# Varying an antibody Fv against ribosomal protein uS8

The target is bacterial small ribosomal subunit protein uS8: MSRTDPIADFITVLRNGVRAGRTEVTFPHSRMNESIARLLGREGFIERVEVTNQPGKRRFRRKWLRVHLRYFDELRRDSPLSHIGRVSKPGLRVYRGHKELPPVRGGSGVRIVSTSQGVITDIEARRRGIGGEVLVEVW

The starting Fv, with each chain numbered sequentially: VH: QVQLVQSGAEVKKPGASVKVSCKAFGYTFTRYAIHWVRQAPGQGLEWVGWINLKFGFTNYAQKFQGRVTMTRDTSISTAYMELSRLRSDDTAVYYCARSELHLHDLDIWGQGTMVTVSS VL: DIQMTQSPSSVSASVGDRVTIACRASESIDNELNWYQQRPGKAPQLLIYAASFLQSGVPSRFSGSGSGTDFTLTINSLQPEDFATYYCQQDWSRPYTFGGGTKLEIK

In silico complex, binder last:
């Protein structure tokens, strides 16, 4: 796990989990990664996300994200999460105004944007007339 | 013009099924979701469920689980809701309404379909 | 399920008045709250999304505020067309529940 880009590490865990046909994956909690995961669930790329705690370890307690992955088939070979990629990186941040957010893959994909009003999709950012840091792209 | 047009009113007996259609015009159907919301006479709004039109996944309110099925036919831009084992308290206007896939506010509503369940 | 409680259930007001309608969620929904207007015999129409954002084409006399569990819809300077029933709805967690409605009547 990279200490310099928890978002990149998180989406790599998601991608690898889907490739391996896992029913779920876990990752250390952050508000940012929780927001990303909840958007992925609302868009239908994953089933859901939940925040869990390790019982009985109060002094060393760590919150975790538990992500329930989604598939089209019972053998878990095909997932609606076909691509998830990092856009803004620690060495090269990407900020866009609302008019600088063209459709991803002709509109079949989505960007997740960190804004002053929360973590939202590029579609909502355009609707609200706000921009922000483009975190990831998904299709 | 962007709009949702629903099938006509239905009168059914208890125990029967009803299938309501919702045809979309003026936008790319599969980039959205369709929610179904019902309103009993003189009552408030009740969320029944939704279908993700891009992927075809559905979620239903627990009280309808096992009695409702939501489907779509993307070739004719039409969503369907089928409710089985009808009871008199299923009498309501059934609305379809769309949301953007990542948003769940309902920005366009169909005109509603009255379903009356009586003996 | 998240319970949405609206108050008052009805209110009488005159054209030009200012009206405030409250909506309370049984647990935090951040800002994931929508407001709808339903005129008699018509389908609902979206007014406010994400607690405070005005839907395209909605007059600026409508405004929304709140976060967490407590939300308000305010109508400044009521017009004749504003006499309708208003619903809040959370879209934080399925099922996306509605409030019981507030009927706004002409005095």
């Amino acid at each position: 796990m990279s200490r310099t880009d928890p978002i990149a590490d998180f989406i790599t865990v998601l991608r690898n989990g889907v490739r391996a046909g896992r029913t779920e994956v876990t990752f250390p909690h952050s508000r940012m990664n929780e927001s990303i995961a909840r958007l992925l669930g609302r868009e239908g790329f994953i089933e859901r996300v939940e925040v869990t705690n390790q019982p009985g370890k109060r002094r060393f307690r760590r919150k975790w994200l538990r992500v329930h992955l989604r598939y089209f088939d019972e053998l878990r070979r095909d997932s609606p999460l076909s691509h998830i990629g990092r856009v803004s990186k620690p060495g090269l941040r990407v900020y866009r105004g609302h008019k600088e957010l063209p459709p991803v893959r002709g509109g079949s994909g989505v960007r997740i944007v960190s804004t002053s009003q929360g973590v939202i999709t590029d579609i909502e950012a355009r609707r609200r007339g706000i921009g922000g840091e483009v975190l990831v792209e998904v299709w | 013009q962007v709009q949702l047009v629903q099938s006509g009113a239905e009168v059914k007996k208890p125990g029967a099924s009803v299938k309501v259609s919702c045809k979309a015009f003026g936008y790319t159907f599969t980039r959205y979701a369709i929610h179904w919301v019902r309103q009993a006479p003189g009552q408030g709004l009740e969320w029944v469920g939704w279908i993700n039109l891009k992927f075809g996944f559905t979620n239903y309110a627990q009280k309808f689980q096992g009695r409702v099925t939501m489907t779509r036919d993307t070739s004719i831009s039409t969503a369907y809701m089928e409710l089985s084992r009808l009871r008199s308290d299923d009498t309501a206007v059934y609305y379809c309404a769309r949301s953007e896939l990542h948003l769940h506010d309902l920005d366009i509503w169909g005109q509603g379909t009255m379903v009356t369940v009586s003996s | 399920d998240i319970q949405m409680t609206q108050s008052p259930s009805s209110v009488s007001a005159s054209v030009g008045d200012r009206v405030t309608i409250a909506c309370r969620a049984s647990e935090s929904i951040d800002n994931e709250l929508n407001w709808y207007q339903q005129r008699p015999g018509k389908a609902p129409q979206l007014l406010i999304y994400a607690a405070s954002f005005l839907q395209s084409g909605v007059p600026s006399r409508f405004s929304g505020s709140g976060s967490g569990t407590d939300f308000t819809l305010t109508i400044n300077s009521l017009q004749p067309e504003d006499f309708a029933t208003y619903y809040c709805q959370q879209d934080w967690s399925r099922p996306y529940t509605f409030g019981g409605g507030t009927k706004l009547e002409i005095k």

All structures and binding effects described here are predicted, and none has been measured.

## Heavy CDR-H2 and CDR-H3

What happens with heavy F57→N in CDR-H2?

Prediction: Binding is weaker, and the starting design remains the incumbent, the best so far. Heavy F57 lies against target R70, F72 and P80. A small polar amide probably cannot cover that patch, although the new complex is too uncertain to inspect.

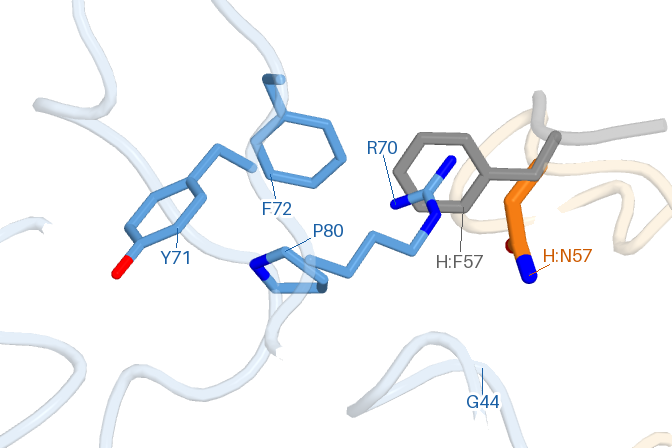
Heavy F57→N near target R70, F72 and P80, with the old side chain gray, the new one orange and target residues blue. These views use one predicted model apiece and draw its polar contacts as dashes; the description keeps to bonds found in a majority of the models.

How does heavy H102→K in CDR-H3 fare?

Prediction: It underperforms in silico. The histidine hydrogen-bonds to target E43, T121 and the backbone of E124, and touches I123. Lysine gives no reliable model, but the result suggests that a positive charge near these acids cannot replace a compact, hydrogen-bonding ring.

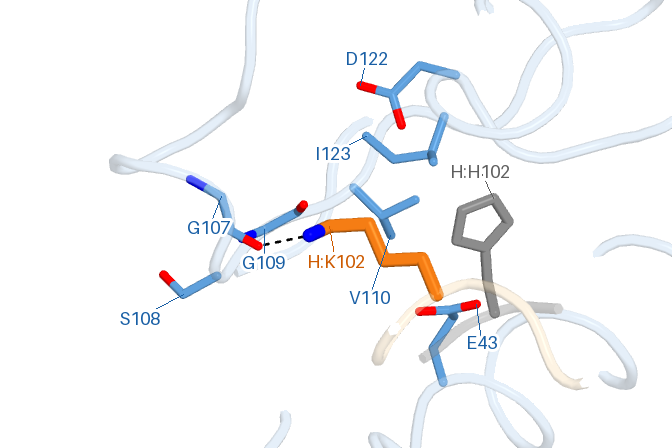
Heavy H102→K near target E43, V110 and I123.

What about heavy H102→F + heavy L103→D?

Prediction: The pair is computed to be unfavorable, and its placement is unresolved. Phenylalanine lacks histidine's polar nitrogens, while aspartate brings a negative charge where leucine rests on target E124. Either could be responsible.

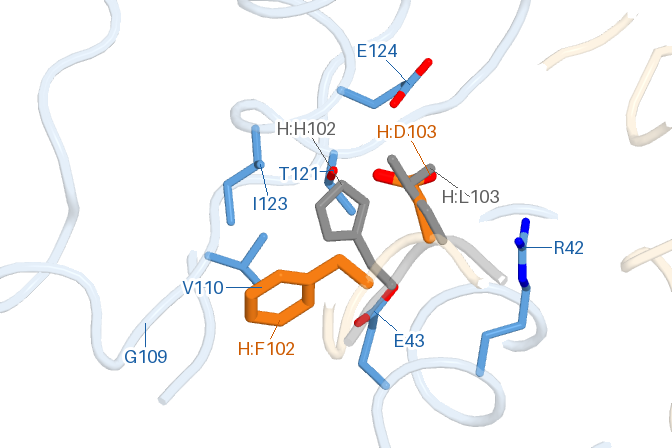
Heavy H102→F + heavy L103→D near target E43, T121, I123 and E124.

## The aromatic positions around CDR-H2 and CDR-L2

What follows from heavy F57→Y + light F53→D?

Prediction: Binding is weaker. The heavy change adds a hydroxyl to the ring beside target F72 and P80. The light change removes a CDR-L2 ring that lies on target Q117 and R128. Aspartate could in principle pair with that arginine, but there is no dependable structure to check, and the two effects cannot be separated.

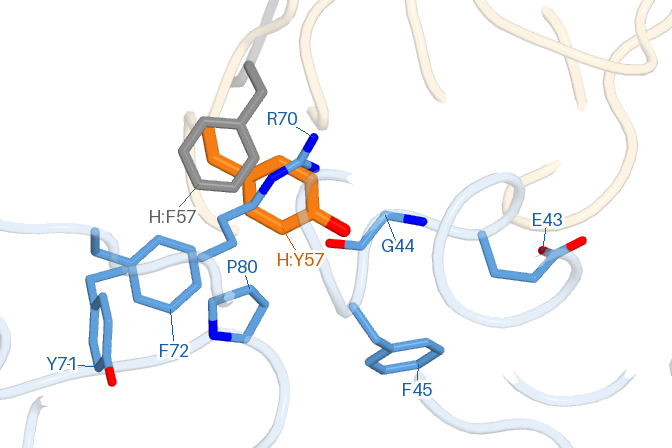
Heavy F57→Y near target R70, F72 and P80.

How does heavy F55→Y + light F53→V compare?

Prediction: This design underperforms in silico, so the start is still the incumbent. Heavy F55 sits against target G44, F45, F72 and P80, a largely nonpolar surface that may not welcome a hydroxyl. Valine may be too short to cover target Q117 and R128. With the new geometry uncertain, both explanations are tentative.

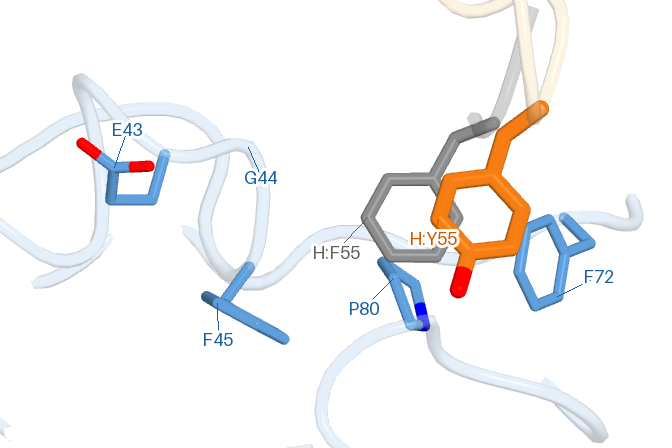
Heavy F55→Y near target G44, F45, F72 and P80.

What does light F53→Y + light R94→L do?

Prediction: It brings a large predicted gain and becomes the incumbent. Light Y53 keeps the ring against target Q117 and R128, and adds hydrogen bonds to Q117 and the R128 backbone. Light position 94, in CDR-L3, only grazes target E47 with either side chain.

The Fv also shifts. Heavy N59 and the heavy T58 backbone gain hydrogen bonds to target R70, and N59 adds one to the target E47 backbone. Heavy K54 loses its bond to the target S108 backbone, and heavy F55 leaves target G44 and F45. Tyrosine offers the more visible explanation, but neither change is tested alone.

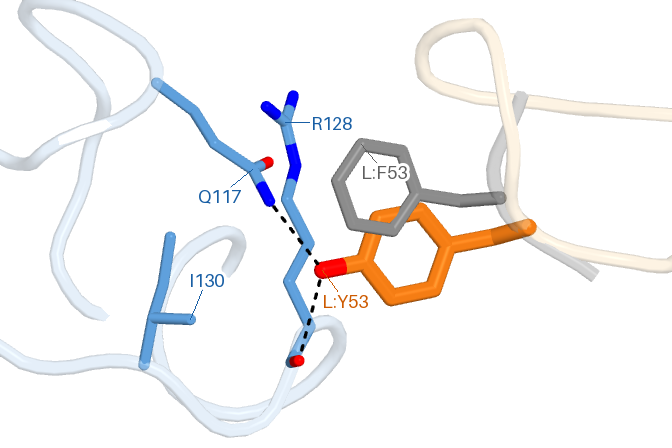
Light F53→Y near target Q117 and R128.

What is the effect of light Y49→D, in the framework beside CDR-L2?

Prediction: Binding is much weaker. Light Y49 rests against target R127, and the aspartate design cannot be placed with confidence. That arginine already has an acidic partner in heavy D105, so a broad ring alongside it is plausibly worth more than another charge.

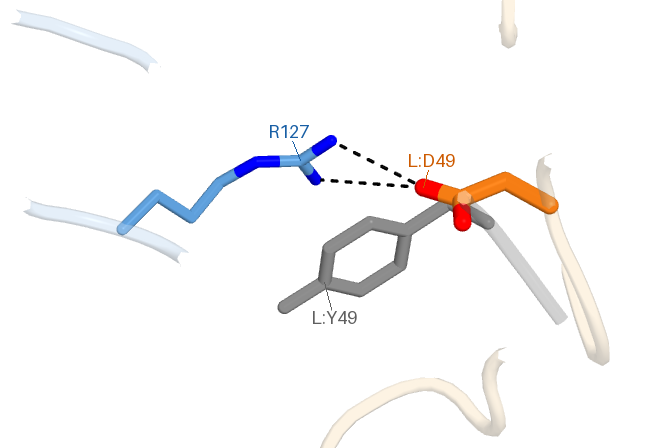
Light Y49→D near target R127.

And heavy F55→I?

Prediction: The change is computed to be favorable and joins the incumbent. In the shifted complex, heavy F55 leans only on target F72, and isoleucine keeps that contact, suggesting that a branched aliphatic group suffices. Elsewhere, heavy F57 reaches target Y71, and the light W92 backbone bonds to target R38. Light E27 escapes a like-charge encounter with target E34, while light S28 and D30 lose polar contacts with target R31. The benefit may lie in these wider adjustments.

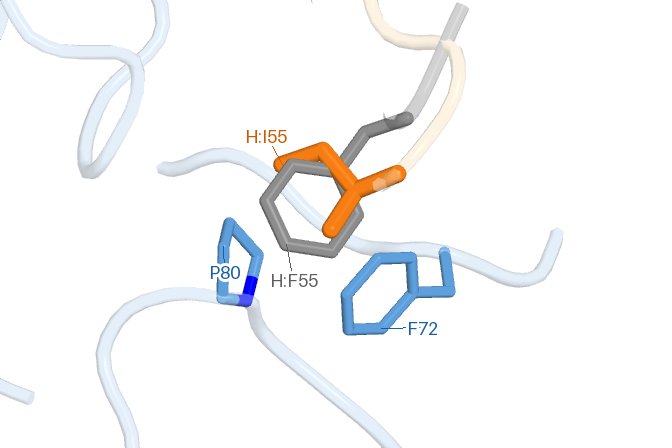
Heavy F55→I near target F72 and P80.

## The CDR3 loops and CDR-L1

How does heavy L103→S + light Y96→W perform?

Prediction: It is a large predicted loss. Heavy L103 covers target I123, E124 and R127 along a helix, and serine trades that packing for hydrogen bonds to E124 and R127. Light W96 touches target R42 as tyrosine does. Light Y53 gains packing against target Q117, but light W92 loses its bond to target R38. The new hydrogen bonds may not repay the lost nonpolar cover, though the bulkier tryptophan could also contribute.

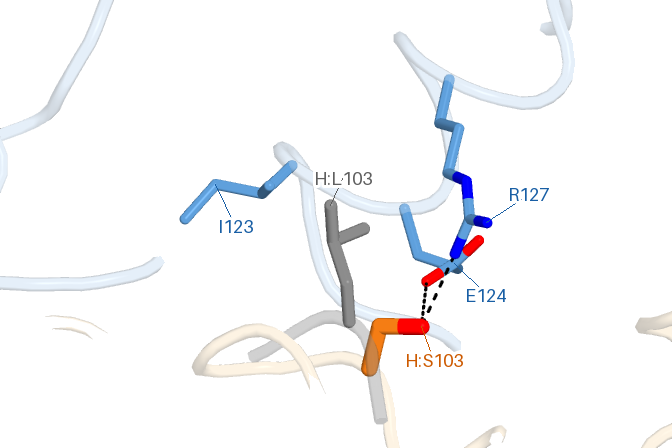
Heavy L103→S near target I123, E124 and R127.

What comes of light N31→F + light Y96→L?

Prediction: The pair outperforms the incumbent in silico, and both changes are carried forward. In CDR-L1, phenylalanine meets target Q117 as asparagine does, but offers a broader face. Light L96 gives up the contact with target R42, which light L94 now touches. Either the larger ring or the repacking around that arginine could explain the result.

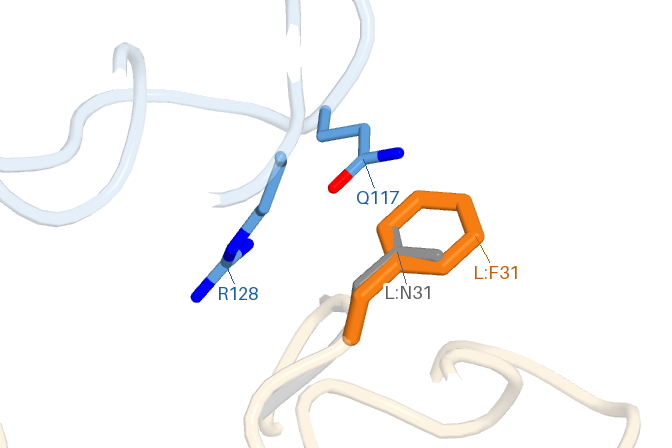
Light N31→F near target Q117 and R128.

## CDR-H2 beside target R70

Does heavy T58→E alter the outcome?

Prediction: Binding is about the same, and the incumbent stays. Both residues hydrogen-bond to target R70 through their backbone, which probably explains why the side chain matters little.

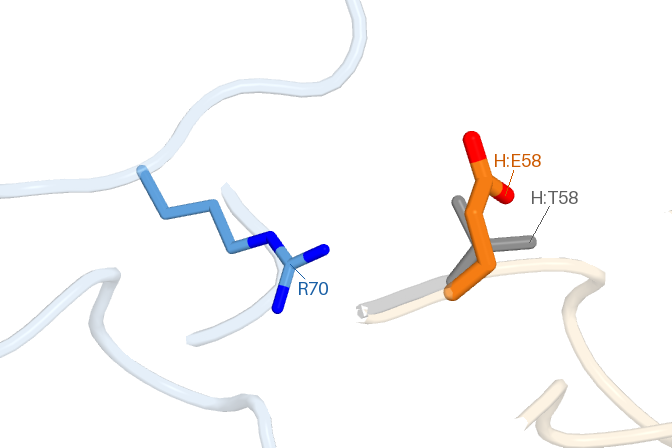
Heavy T58→E near target R70.

What happens with heavy F57→M?

Prediction: The change is computed to be neutral and is not kept. Methionine retains target R70, F72 and P80 as neighbors and exchanges Y71 for G44. Set beside the asparagine design, this suggests that nonpolar bulk matters more here than aromaticity.

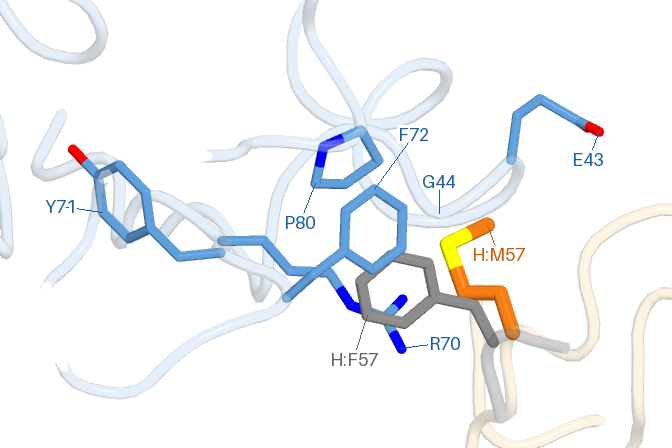
Heavy F57→M near target G44, R70, Y71, F72 and P80.

## Around target Q117 and R127

Where does heavy D105→S + light F31→Y land?

Prediction: It is level with the incumbent in silico, and neither change is kept. The salt bridge from heavy D105 to target R127 becomes a hydrogen bond, light Y31 stays against target Q117, and heavy K54 comes into contact with target S108. Both changed positions keep their partners, which may explain the tolerance.

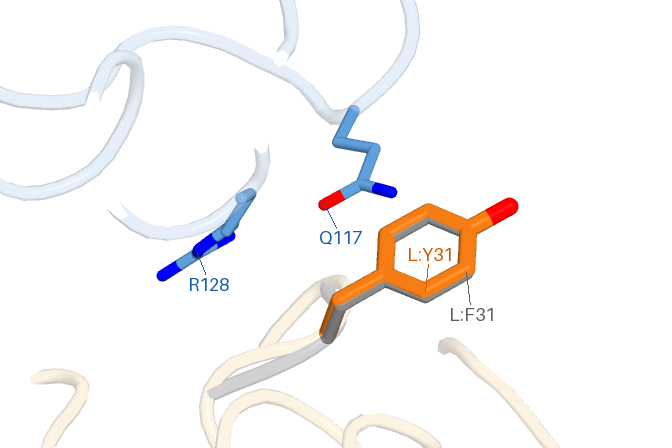
Light F31→Y near target Q117 and R128.

What about heavy A33→S + light D30→N?

Prediction: Binding is essentially unchanged, so the incumbent stands. Heavy position 33, in CDR-H1, has no lasting target contact either way, and light position 30 only brushes target Q117 and G118. Heavy K54 and H102 gain contacts with target S108, without evident benefit.

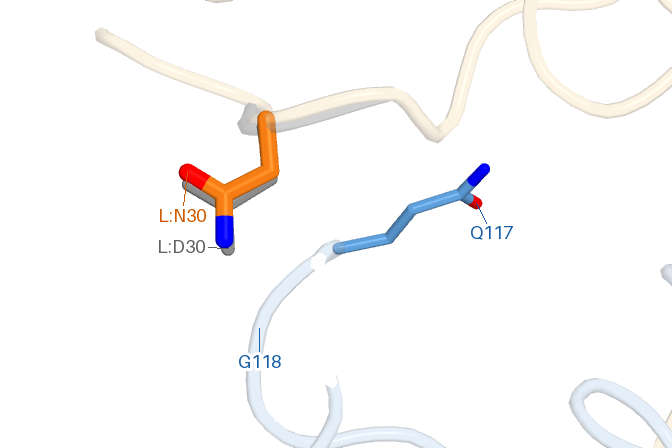
Light D30→N near target Q117 and G118.

## The whole interface

The best design carries heavy F55→I + light N31→F + light F53→Y + light R94→L + light Y96→L. Its predicted binding is much stronger than that of the start, and its interface is modelled with confidence.

Its sequence: VH: QVQLVQSGAEVKKPGASVKVSCKAFGYTFTRYAIHWVRQAPGQGLEWVGWINLKIGFTNYAQKFQGRVTMTRDTSISTAYMELSRLRSDDTAVYYCARSELHLHDLDIWGQGTMVTVSS VL: DIQMTQSPSSVSASVGDRVTIACRASESIDFELNWYQQRPGKAPQLLIYAASYLQSGVPSRFSGSGSGTDFTLTINSLQPEDFATYYCQQDWSLPLTFGGGTKLEIK

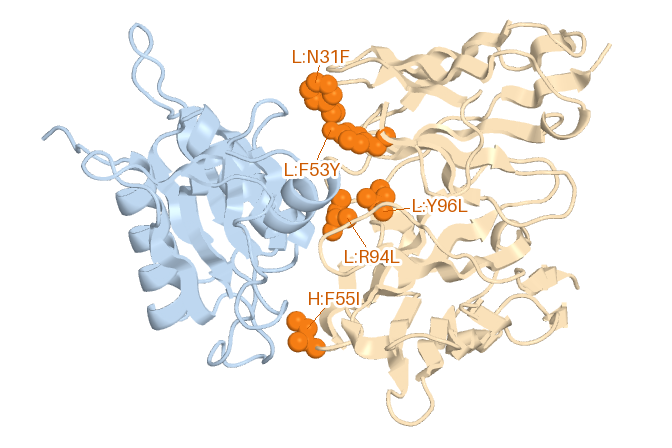
The final complex, with the target pale blue, the binder pale orange and side chains that differ from the start as orange spheres.

Along the target helix from I123 to R128, the predictions favor broad side chains backed by polar partners. Heavy L103 and light Y49 lie against target R127, which heavy D105 and light Q55 also engage. They favor rings at light 31 and 53, near target Q117 and R128, with tyrosine at 53 supplying hydrogen bonds as well as packing.

At target E43, the preferred design keeps heavy H102 and H104, rings that both pack and hydrogen-bond, while light D91, W92 and L94 meet target R38 or R42. The patch around target F72 and P80 appears to suit sizeable nonpolar groups: isoleucine at heavy 55, and phenylalanine or methionine at heavy 57. Heavy 33, heavy 58 and light 30 tolerate the changes tried.

The predictions argue against lysine at heavy 102 and against small polar residues at heavy 57 or light 49. Paired changes suggest the same caution about small polar residues at heavy 103 and light 53. A nearby opposite charge on the target is, in these models, a poor reason to give up a well-packed side chain.